The target is the bacterial poly(3-hydroxyalkanoate) polymerase subunit PhaE.

Target sequence: MNEERPEEQQGEQHTTEEQKRRGVEKIWDATLGTWHSATFRAAKYSKLVQKKIDLNAVHKKITAAHTDLGKKIDEFYHSGTSDIMNHEEVRQMLASLSELRQQAAALEEEIATIRSQEMPTDEPHEESPPEGTA

Starting minibinder: LSILDKFFDFEKIVKKFDEIIEKAVDEFLDSDDDDDDDDGNFFIFLLGMYQAILKEIPEEFEKFRR

Predicted structure:
Amino acid sequence: MNEERPEEQQGEQHTTEEQKRRGVEKIWDATLGTWHSATFRAAKYSKLVQKKIDLNAVHKKITAAHTDLGKKIDEFYHSGTSDIMNHEEVRQMLASLSELRQQAAALEEEIATIRSQEMPTDEPHEESPPEGTA
Amino acid sequence: LSILDKFFDFEKIVKKFDEIIEKAVDEFLDSDDDDDDDDGNFFIFLLGMYQAILKEIPEEFEKFRR
């Protein structure tokens, strides 16, 4: 080893340095385990936030489509159009709204599914994070 | 010895930041109003920086351990 610290000292000093090295290893392993868990949750949060952004965009489209539908129906009423609900343009707007609602429901289901995910490390019998192998 | 203190400090920071992020994410998910798109984009940016930090710092500490 180095010329200053070979085993020239008592076994107590040697044991103390071994204990310090082992302590550093345990702290490193615990820190890496904490960061591994945080990395998993960060990926989960990123997916959730992105899906929520997408859902909000769909909600804005639905709101705009409701506004457009209301305006179109009002125009037809004042022009004396008969059978407004069967007019092609109104039927197309309603079909588009139905598709948007389906998209929102799918995103809500994805969010709920991802939100319920947990890192599988809570069981007492399961293996710890790879602290002892790394 | 300062290496041990640095590790303890980083672990505490990660745990605290994770708790703050979890709470903020839950509030964002439970929000019913369509706030400015900038809020969502800032959140994605923040999470991206967090993920990058989580990937880079453990690799640097592994080099230090060798």

All structures and effects on binding described here come from computer prediction, not from laboratory measurement.

## Mutant 1: F7W, Y50L

Upon swapping in F7W and Y50L, the complex is predicted to form far less readily. In the binder's first helix, F7 rests against target W28, while the bulkier tryptophan lies against W35 instead. In the second helix, leucine only grazes target A42, which Y50 packs against. Either change could be costly, and the starting design remains the parent sequence.

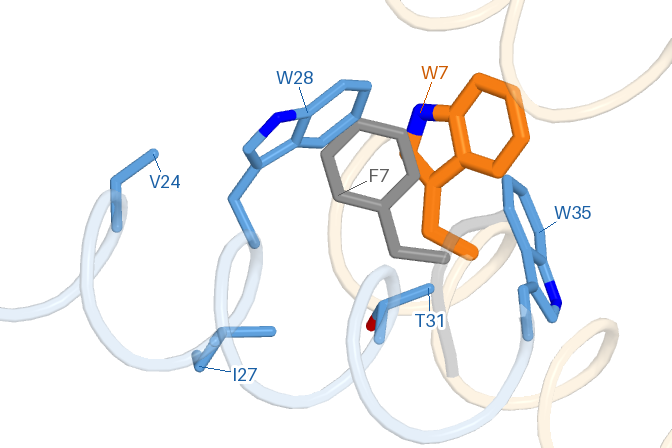
F7W near target W28 and W35, with the old side chain gray, the new one orange and the target blue. In every panel, a dashed line is a polar contact in that particular model; only those that persist from model to model count as bonds in the text.

## Mutant 2: E62M, F64W

The binder receives E62M and F64W, and the predicted outcome is essentially no change. Both sit late in the second helix. E62 only brushes target L32, and M62, F64 and W64 make no lasting contact, so the added hydrophobic surface probably goes unused. Neither swap is kept.

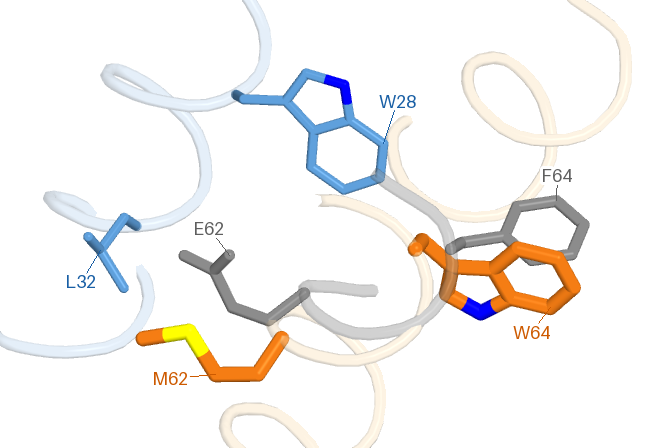
E62M and F64W with target W28 and L32.

## Mutant 3: F43I, F61M

Bottom line on F43I and F61M: improved predicted binding. Both are in the second helix, where isoleucine takes over F43's contact with target V49. F61 lies against target W28 and W35, whereas methionine reaches W28, T31 and L32. A flexible chain may fit this patch better than a rigid ring, though neither swap is tested alone. This becomes the parent sequence.

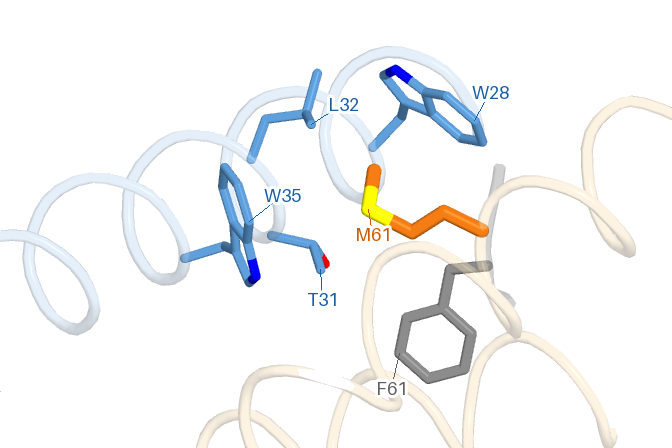
F61M among target W28, T31, L32 and W35.

## Mutant 4: V14W, S31T

Binding after V14W and S31T is predicted to be weaker. In the first helix, V14 hardly reaches target A38, while tryptophan packs against W35. The binder's loop position 31 keeps its backbone hydrogen bond to target K52. These contacts don't explain the decline, but they show that adding an aromatic contact guarantees nothing. Both swaps are dropped.

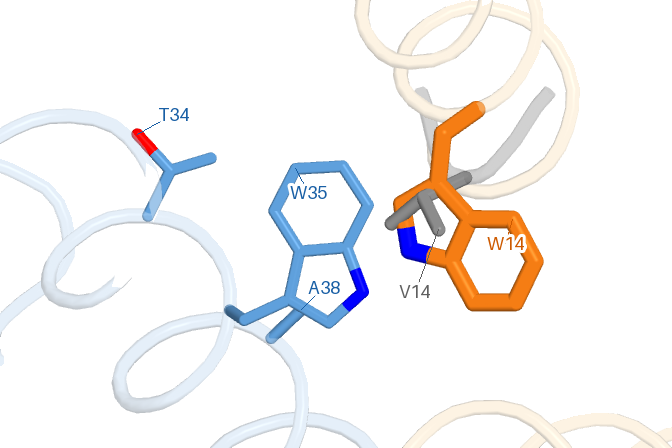
V14W beside target T34, W35 and A38.

## Mutant 5: L4F, D30S

With L4F and D30S, the modelled complex forms about as readily as before. At the start of the first helix, phenylalanine adds target V24 to the I27 contact that leucine makes. At its other end, serine gives up D30's salt bridge to target R115. A gain may offset a loss, or neither may matter much. The parent sequence stays.

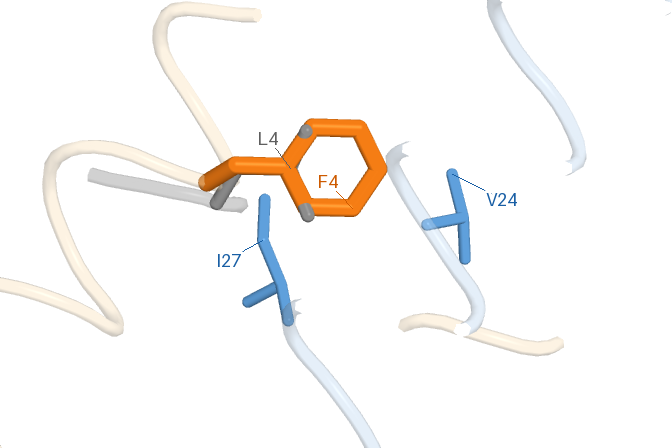
L4F next to target V24 and I27.

## Mutant 6: D33T, I57V

The swaps here are D33T and I57V, and the computed outcome is no real change. The binder's loop position 33 skims target N56 with either residue. In the second helix, valine still meets target W35 despite being one carbon smaller, which suggests some tolerance in size. Neither carries forward.

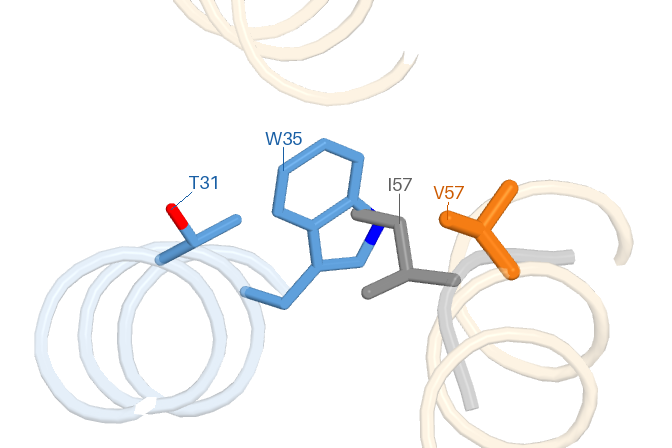
I57V with target T31 and W35.

## Mutant 7: D37H, L54N

Bottom line on D37H and L54N: much poorer predicted binding. Early in the second helix, histidine loses D37's salt bridge to target K60 and only grazes I53. Binder L54 packs against target W35 and A38, with a backbone hydrogen bond to W35, and asparagine retains just the W35 packing. Both the lost charge pair and a polar amide in a greasy site are plausible causes. The mutant is discarded.

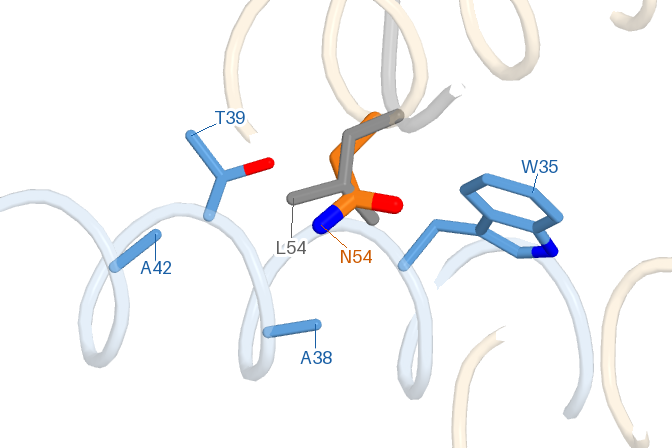
L54N near target W35, A38, T39 and A42.

## Mutant 8: I21M, G40D, L54K

Binding after I21M, G40D and L54K is expected to be far weaker. In the first helix, methionine preserves I21's contact with target Y45. In the second, aspartate presses on target I53, which glycine scarcely reaches, and lysine touches A38 but loses leucine's hold on W35. Placing charges against nonpolar surface is probably expensive, although the blame can't be divided. All three are dropped.

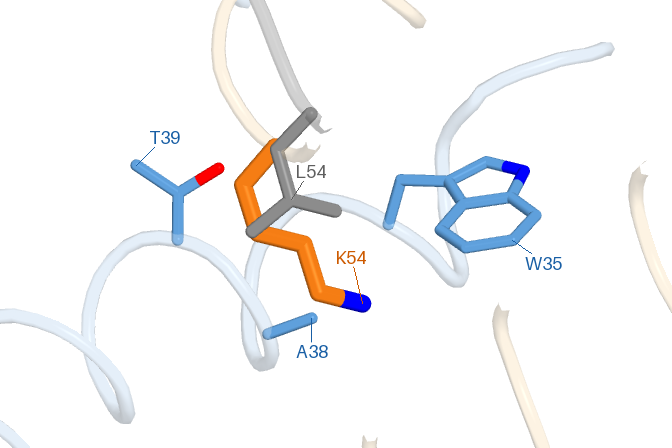
L54K by target W35, A38 and T39, with the old binder laid onto the new pose.

## Mutant 9: F28Y, D34L, L47I

Upon introducing F28Y, D34L and L47I, the complex is predicted to form more readily. Late in the first helix, tyrosine keeps F28's packing on target V49, K52 and I53 and adds a hydrogen bond to N56. In the loop, leucine trades D34's hydrogen bond to target H59 for broader packing across N56, H59 and K60. Binder I47 covers target A42, Y45 and S46 as leucine does. The new contacts at 28 and 34 may explain the gain, and all three swaps enter the parent sequence.

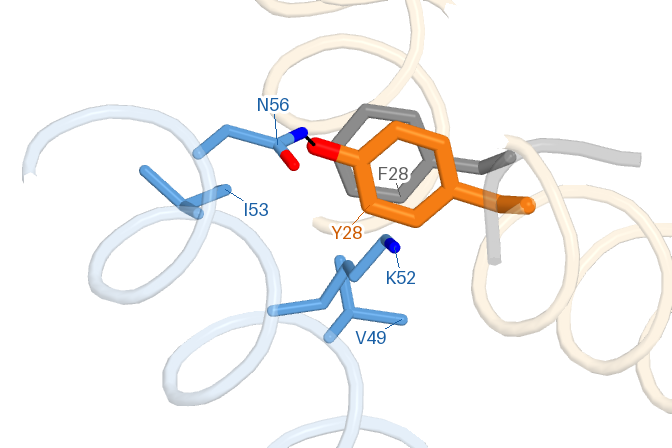
F28Y with target V49, K52, I53 and N56.

## Mutant 10: G40S, Y50L, I57L

The second helix receives G40S, Y50L and I57L, and the predicted outcome is an improvement. Serine packs on target I53, which glycine only skims, and L57 adds target T31 to isoleucine's W35 contact. Meanwhile, binder D36 gains a hydrogen bond to target N56 as Y28 loses its own. Y50L again loosens the contact with target A42, so its success in this company points toward F7W as the problem in mutant 1. This is the new parent sequence.

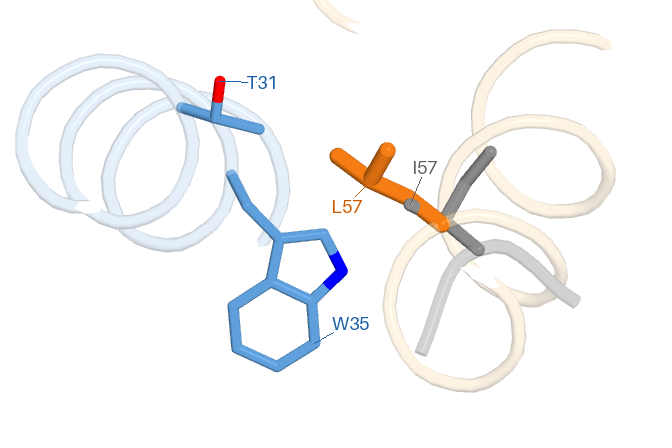
I57L against target T31 and W35.

## Mutant 11: S40N, F64L

Bottom line on S40N and F64L: poorer predicted binding. Asparagine still meets target I53, and position 64 shifts from target V24 to W28. Binder L34 also loses its N56 contact and its backbone hydrogen bond to K60, so the larger residue at 40 may be disturbing the nearby loop. Neither swap is kept.

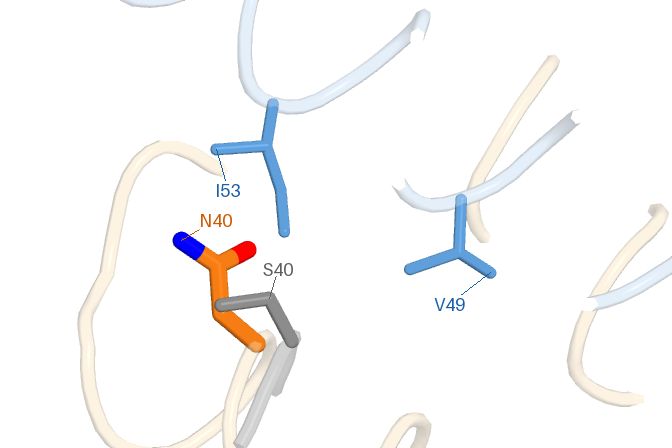
S40N beside target V49 and I53.

## Mutant 12: L4V, M61L, F64L

Binding after L4V, M61L and F64L is modelled as about the same. Valine keeps target I27 but loses V24, L61 keeps W28 but loses T31 and L32, and L64 makes no stable contact. The binder's two ends appear to tolerate trimming. Since F64L is tolerated here, S40N looks the likelier cause of mutant 11's decline. The parent sequence is unchanged.

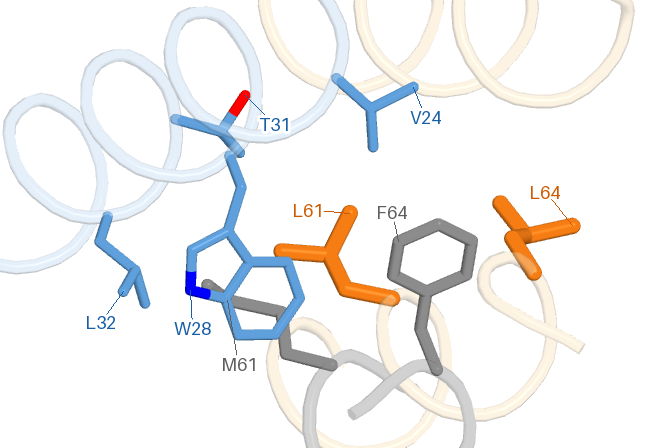
M61L and F64L near target V24, W28, T31 and L32.

## Mutant 13: E11V, L50Y

With E11V and L50Y, the complex is expected to form about as readily. In the first helix, valine gives up E11's hydrogen bond to target T34 but packs on both T31 and T34, whose methyl groups suit a nonpolar partner. Tyrosine restores the fuller contact with target A42, with no net benefit. The mutant is set aside.

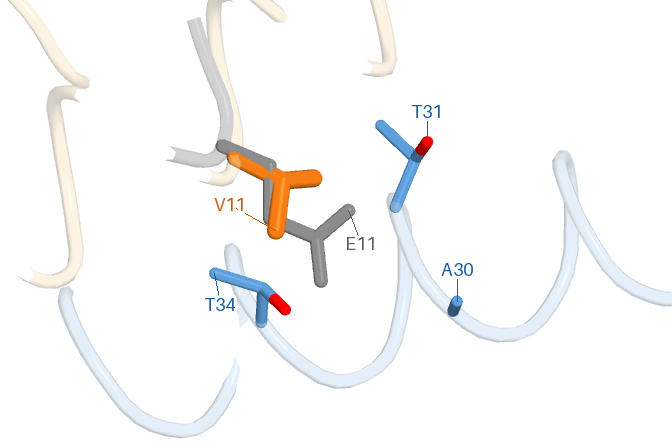
E11V with target A30, T31 and T34.

## Mutant 14: E11I, D30N, L34P

The binder takes E11I, D30N and L34P, and the computed outcome is little or no change. Isoleucine replaces E11's hydrogen bond with packing across target A30, T31 and T34. Asparagine loses the salt bridge to target R115. Proline, which has no backbone NH, gives up leucine's packing and hydrogen bond and merely brushes target K60. Better packing at 11 may balance these losses. None is retained.

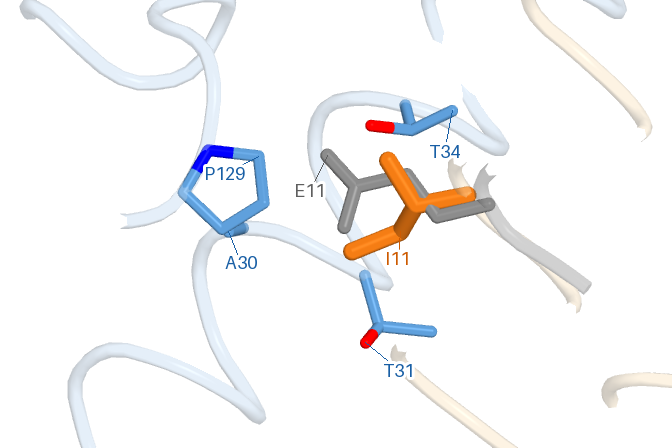
E11I alongside target A30, T31 and T34.

## Mutant 15: E11V, P58G

Bottom line on E11V and P58G: improved predicted binding. Valine again packs on target T31 and T34. In the second helix, glycine nearly loses proline's contact with target W35, but binder M61 now reaches that ring and F7 gains T31. Removing a mid-helix proline may let the helix settle better. E11V brings no net gain in mutant 13, which hints at P58G or the combination. Both join the parent sequence.

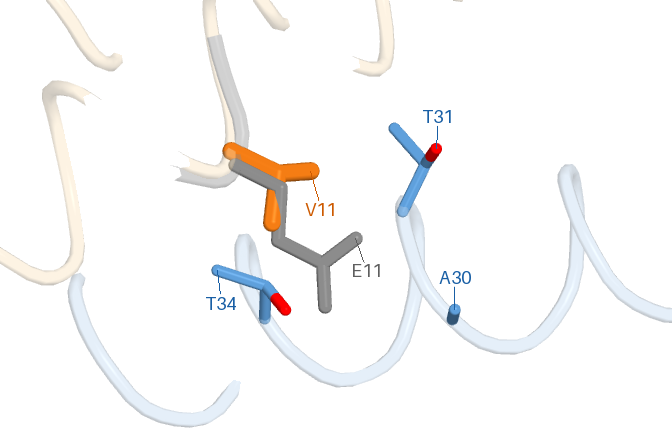
E11V against target A30, T31 and T34.

## Mutant 16: F7Y, I43T, L54F

Binding after F7Y, I43T and L54F is predicted to be much weaker. Tyrosine keeps target T31 but exchanges W28 for I27, while position 43 only skims target V49 either way. Phenylalanine loses L54's packing on target W35 and A38 and its backbone hydrogen bond, hardly touching even T39. The ring may simply not fit, so hydrophobicity alone seems insufficient at 54. These swaps are dropped.

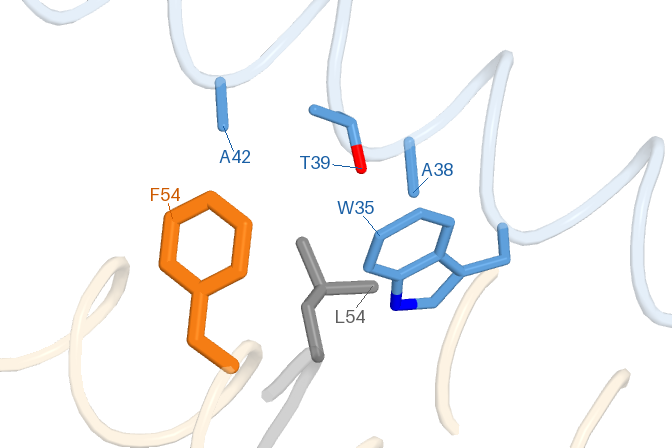
L54F near target W35, A38, T39 and A42.

## What this target wants

The best design is mutant 15, predicted to bind far better than the start, with a confidently modelled interface. It carries E11V, F28Y, D34L, G40S, F43I, L47I, Y50L, I57L, P58G and F61M.

Final sequence: LSILDKFFDFVKIVKKFDEIIEKAVDEYLDSDDLDDDDDSNFIIFLIGMLQAILKELGEEMEKFRR

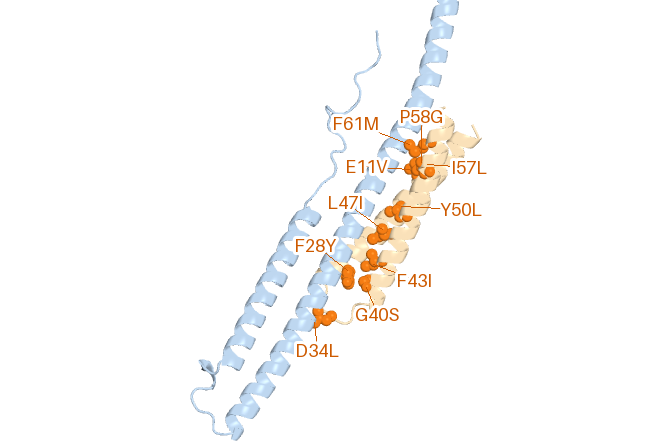
The final complex, with the target pale blue, the binder pale orange and the changed side chains as orange spheres.

The predictions favor closely fitted nonpolar side chains along the target's helical face. Binder F7, V11, L54, L57 and M61 cover the stretch from target W28 to T39. Further along, binder I21, V25, Y28, L29, I44 and I47 cover target Y45 to K52, with a small serine at 40 against I53 and L34 near H59. Acidic residues meet the target's positive charges: binder D18 and E22 pair with R41, D26 and D30 with R115, and D36 with K60. Of these, only D30 is swapped, and it appears dispensable.

The predictions most strongly favor keeping L54 and F7, since every mutant altering either fares far worse, though always alongside other swaps. They also lean against polar or aromatic residues at 54, larger rings at 7, anything bigger than serine at 40 and possibly proline at 58. Binder positions 4, 62 and 64 look forgiving.